# Sequence variants of a minibinder against an archaeal Sm domain-containing protein

The starting design is a 94-residue minibinder that lays its first strand alongside a strand of its target, an archaeal Sm domain-containing protein.

Target sequence: MELTPSQSTSLNVGKKPLMMVAKYINRVIKVRLKNDLVYEGVMVDCDGFMNLVIEKAVEYEGEGRKATYPRILIRGNNIMYIQLLPMLGE

Starting binder: QNKSAFEVFKEEAAYQFANGNPLFIFEEFPDGRGNGVIVAGDKIFIFPLSPKEFQKGLRVFEIMYMIRKIYKKKLPAEELLKEIDKILEKEANQ

The binder's F24, F26 and E28 form backbone hydrogen bonds along target I82 and L84. Its second strand covers target P17 and M20, and E62 in its second helix forms a salt bridge with target R32. All structures and binding changes here are computed, not measured in the lab. Each variant is compared with the parent sequence, the best design up to that point.

1. Should I prioritize E11M when choosing which binders to make? Yes, predicted binding rises. Neither side chain at this first-helix position holds a steady target contact. Binder E62 gains packing against target M80 and Y81, but the contacts do not show why. The swap joins the parent sequence.

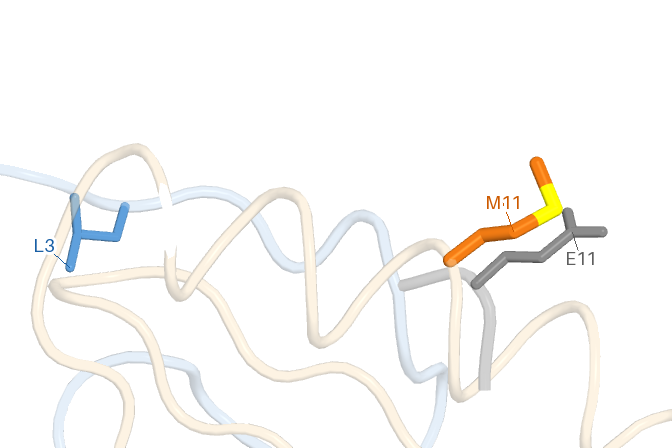
E11M near target L3, with the old side chain gray, the new one orange and target residues blue. The close-ups each come from a single predicted structure, whose polar contacts are dashed; the text counts only contacts that most of the models share.

2. Is L23M/F45I good or bad for binding? Bad, the model predicts, so the parent sequence stays. In the first strand, M23 meets target M50 and I79 as leucine did, while third-strand position 45 remains without steady contact. Binder I46 gains target M20, but E62 loses packing against target R32, M80 and Y81, suggesting an indirect cost.

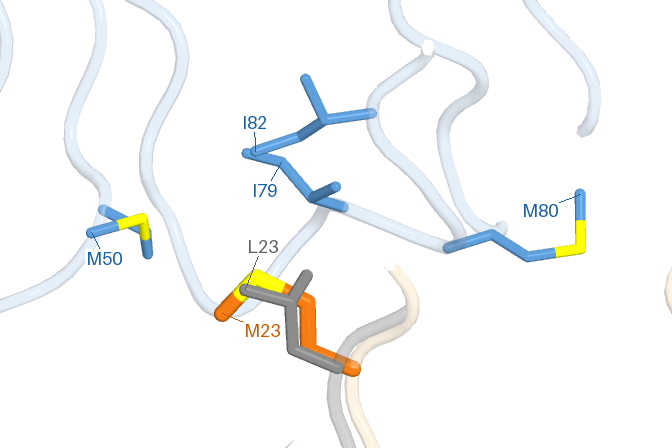
L23M beside target M50, I79, M80 and I82.

3. What verdict describes the predicted binding consequence of L23F/I25V/P30E? Decline, and a large one, so the variant is dropped. F23 adds target I82, and loop residue 30 trades target P86 for L88. The shorter V25 keeps target L84 but loses P17 and M20. That lost hydrophobic cover may matter, although the swaps cannot be separated.

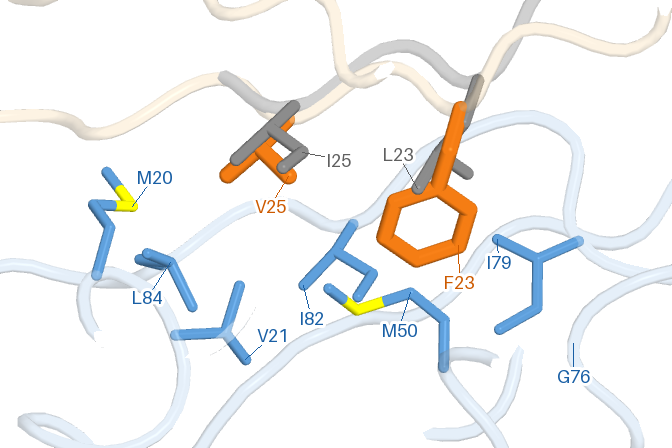
I25V and L23F among target M20, M50, I79, I82 and L84.

4. Hypothetically, would F61Y make this binder worse or better? Worse in the prediction, and it is not kept. This second-helix residue still rests against target M80, adding a hydrogen bond to its backbone and contact with target Y81. However, the pose shifts and binder E62 loses target M80. Accommodating the hydroxyl may cost more than its bond repays.

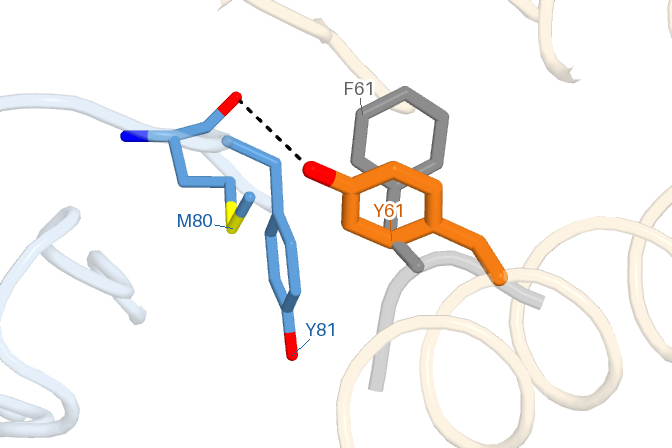
F61Y beside target M80 and Y81, with the old binder laid onto the new pose.

5. Would the binder bind better or worse after F26N/E27F? Far worse, by prediction, so the parent sequence stands. In the parent, F26 lies against target Y81 within the strand pairing, and E27 hydrogen-bonds to target Y24. The variant cannot be placed reliably. Removing both the ring and the hydrogen-bonding carboxylate plausibly undermines the central strand.

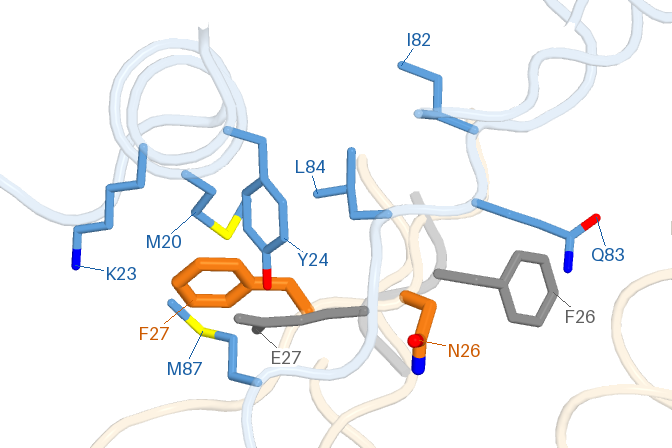
F26N/E27F with target M20, Y24, I82, Q83 and L84.

6. What does E27V/P30K/E62K do to the strength of the complex? It weakens the modelled complex and is set aside. V27 cannot hydrogen-bond to target Y24 and only grazes it, while K30 leaves target P86 for E90. K62 replaces the salt bridge to target R32 with a clash of positive charges. Either lost polar partnership could contribute.

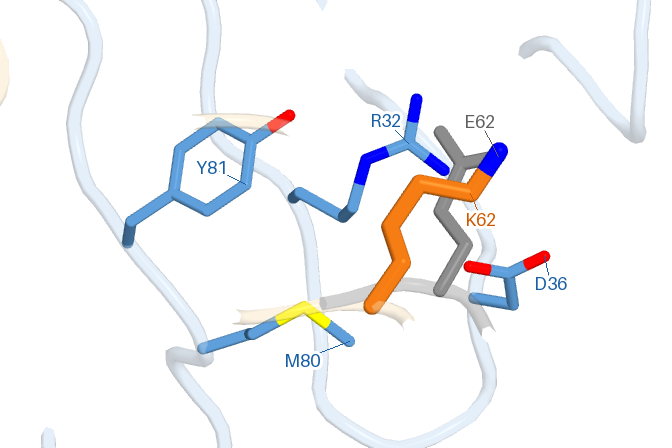
E62K near target R32, D36, M80 and Y81.

7. Does I44S/F61V deserve priority among binders to make? Yes, predicted binding rises greatly, and this becomes the parent sequence. In the third strand, S44 gives up isoleucine's contact with target K16, keeps P17 and hydrogen-bonds to the K15 backbone. V61 touches target Y81 as well as M80, and the pose shifts. Smaller side chains may let the binder seat better, but neither swap can be credited alone.

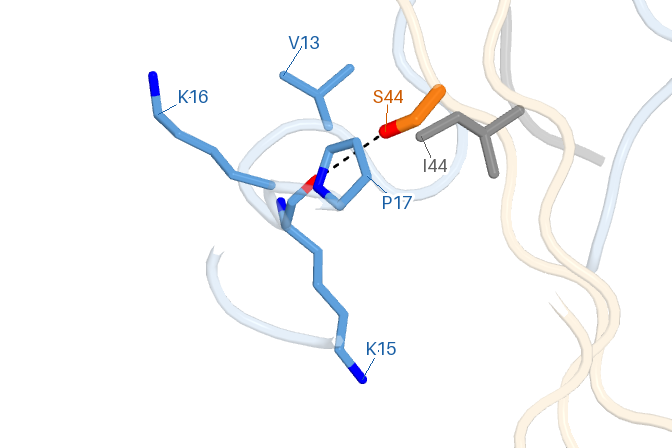
I44S beside target V13, K15, K16 and P17.

8. Good or bad for binding: A5L/P30A? Neither, as computed, so the parent sequence remains. First-helix position 5 loses a glancing contact with target L3, and A30 only brushes target P86, where proline sat snugly. These peripheral contacts seem to contribute little.

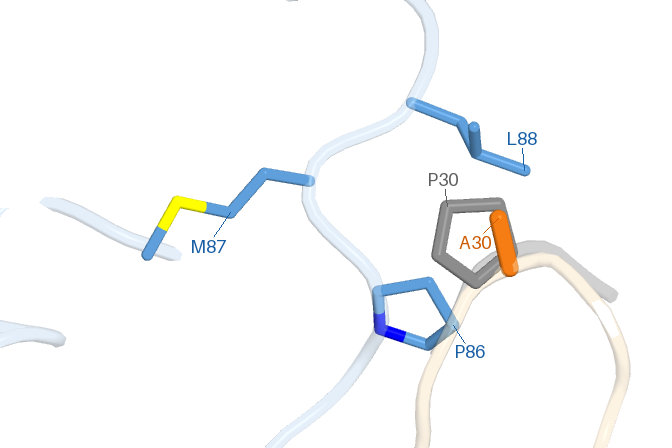
P30A near target P86, M87 and L88.

9. What binding change is expected from F29Y? None, and the swap is not adopted. Either ring, at the end of the first strand, merely skims target P86, and the added hydroxyl finds no target partner.

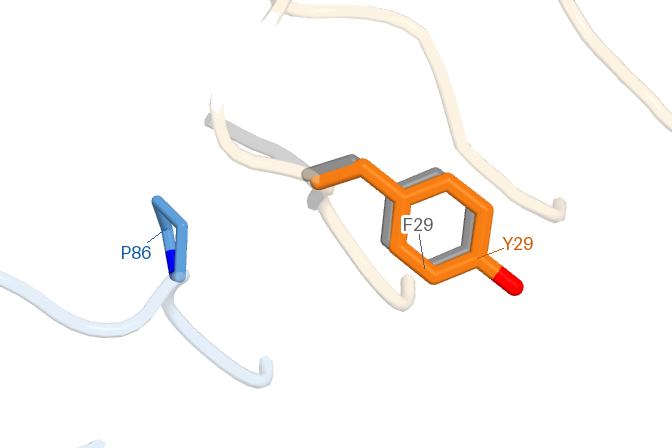
F29Y beside target P86.

10. Hypothetically, would E27F/P30A make this binder worse at binding the target or better? Much worse in the prediction, and it is discarded. Residue 27 abandons target Y24 for Y81 and pairs with the I82 and L84 backbone, suggesting that the strand slips out of register. Binder L23 loses target M50 and I79, and A30 loses target P86. Since P30A is tolerated alongside A5L, E27F is the likelier cause.

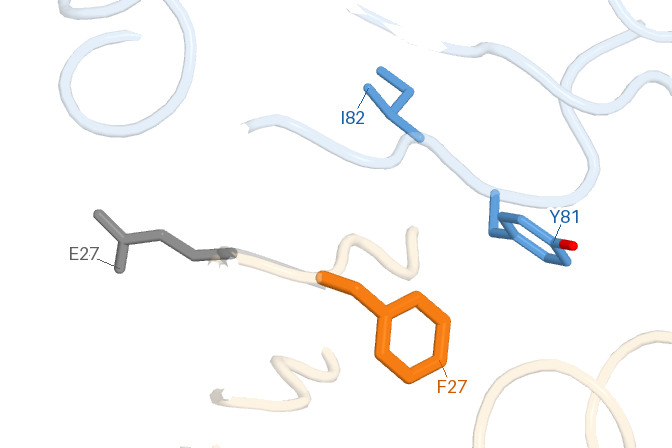
E27F beside target Y81 and I82, with the old binder laid onto the new pose.

11. Would the binder bind better or worse after F29L/P30F/K69Y? Predicted binding is far worse, so the parent sequence holds. The swaps replace the residues beside target P86 and the second-helix lysine that hydrogen-bonds to the target K34 backbone. No trustworthy pose emerges, leaving the cause unresolved.

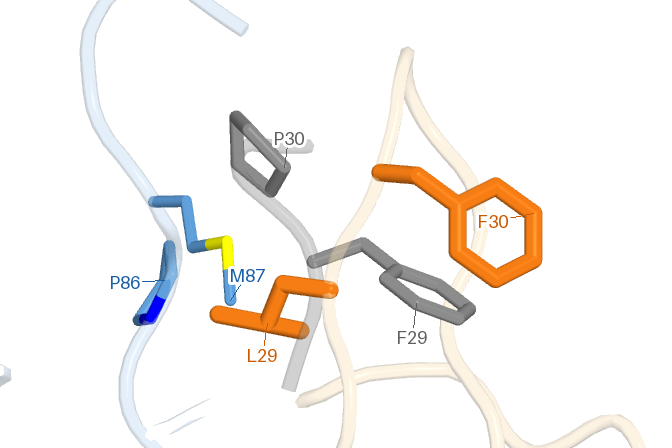
F29L and P30F near target P86 and M87, with the variant laid onto the earlier design's pose.

12. How does F26I/F47L affect the strength of the complex? It is predicted to weaken it, and is left behind. I26 preserves the backbone pairing but loses target Y81, and binder E28 loses its hydrogen bond to target Q83. Third-strand position 47 has no steady contact before or after. The missing ring at 26 is a plausible explanation, though not an isolated one.

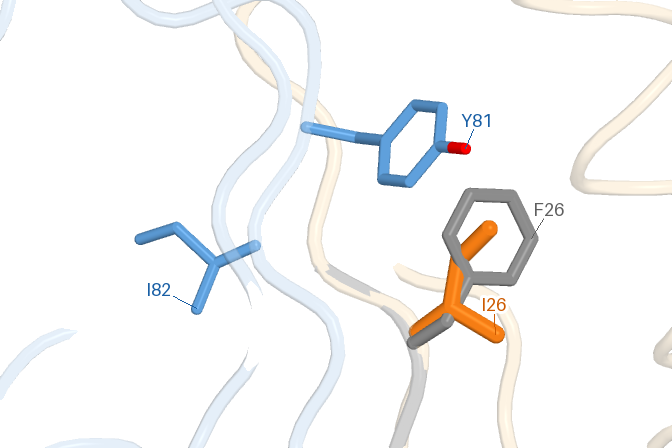
F26I beside target Y81 and I82.

13. Should I prioritize V8Q/F26Y/E62Y? There is no particular reason to: expected binding is similar, and the parent sequence stays. First-helix position 8 still lacks steady contact, while Y26 retains target Y81 and the strand pairing. In a shifted pose, Y62 loses the salt bridge but lies against target R32, D36 and M80, so packing may substitute for charge.

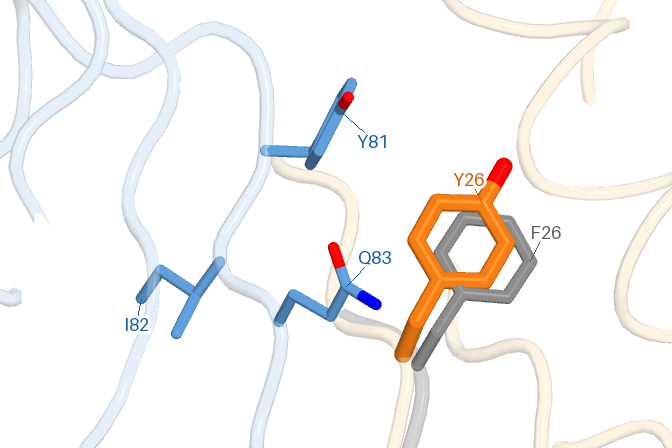
F26Y with target Y81, I82 and Q83, with the old binder laid onto the new pose.

14. Is Q1S/V37F/V39F good or bad for binding? Good, by prediction, and all the swaps enter the parent sequence. The terminal residue makes no lasting contact either way. In the second strand, F37 keeps target M20, and F39 spans target M20 as well as P17. Binder L23 and I25 also join that patch, although some contacts elsewhere lapse. The larger rings probably cover this nonpolar surface more fully.

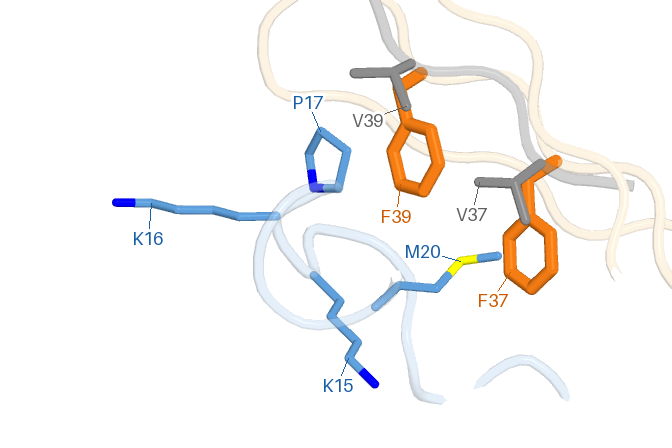
V37F and V39F with target K15, K16, P17 and M20.

15. Which word sums up the computed binding effect of F24M/I25W? Decline, so the variant is not kept. M24 retains its backbone bond to target I82 and adds Y81. W25 reaches target V21, M43, C46 and M50 but leaves M20, while the pose shifts and binder L23 loses target P17. Tryptophan's bulk may displace the strand despite the added contacts.

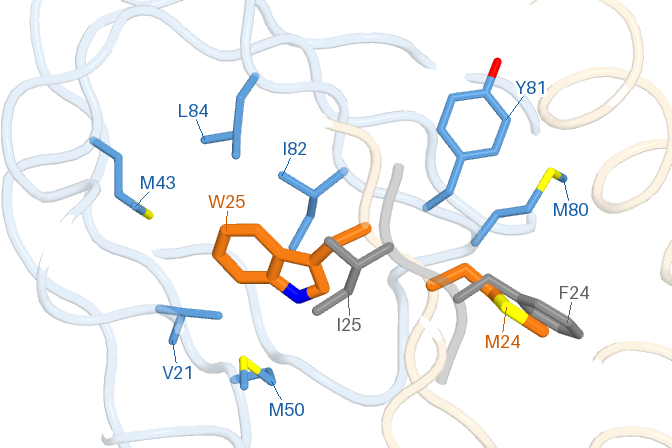
F24M/I25W among target V21, M43, M50, Y81, I82 and L84.

16. Hypothetically, would N2K make this binder worse or better? Neither, according to the prediction, and the parent sequence is unchanged. Near the binder's N-terminus, asparagine faintly touches target E2. Lysine forms no steady contact despite its complementary charge, perhaps because this end is mobile.

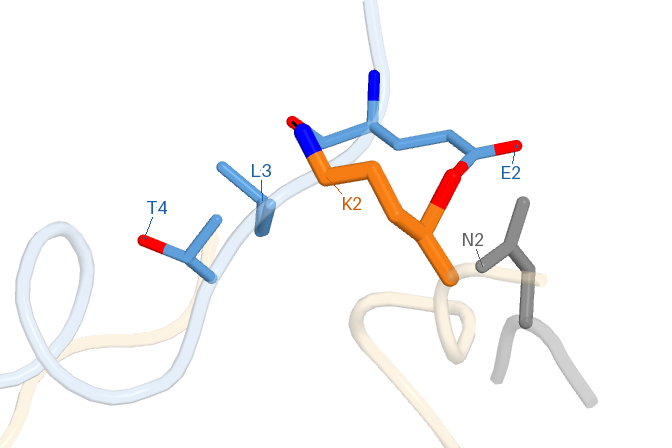
N2K near target E2, L3 and T4.

The best design overall is variant 14, which carries Q1S/E11M/V37F/V39F/I44S/F61V. It has a confidently modelled interface and is predicted to bind far better than the start.

Final binder: SNKSAFEVFKMEAAYQFANGNPLFIFEEFPDGRGNGFIFAGDKSFIFPLSPKEFQKGLRVVEIMYMIRKIYKKKLPAEELLKEIDKILEKEANQ

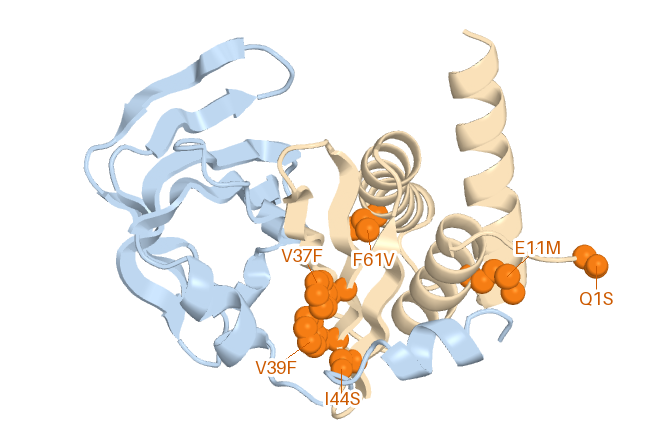
The whole final complex, with the target pale blue, the binder pale orange and side chains that differ from the start as orange spheres.

The predictions favor a binder whose residues 24, 26 and 28 pair with the backbone of target I82 and L84. Along that strand, they prefer an aromatic ring at 26 against target Y81, glutamate at 27 for target Y24, and medium aliphatic side chains at 23 and 25. Phenylalanines at 37 and 39 suit target P17 and M20. Serine at 44, by the target's G14 and K15 backbone, is favored together with valine at 61, against target M80 and Y81. Position 62 faces target R32 and accepts glutamate or, apparently, tyrosine, while methionine at 11 helps without steady contact.

The predictions argue against tyrosine at 61 and, on evidence from combined swaps, against valine or tryptophan at 25, losing the ring at 26, hydrophobic residues at 27 and positive charge at 62.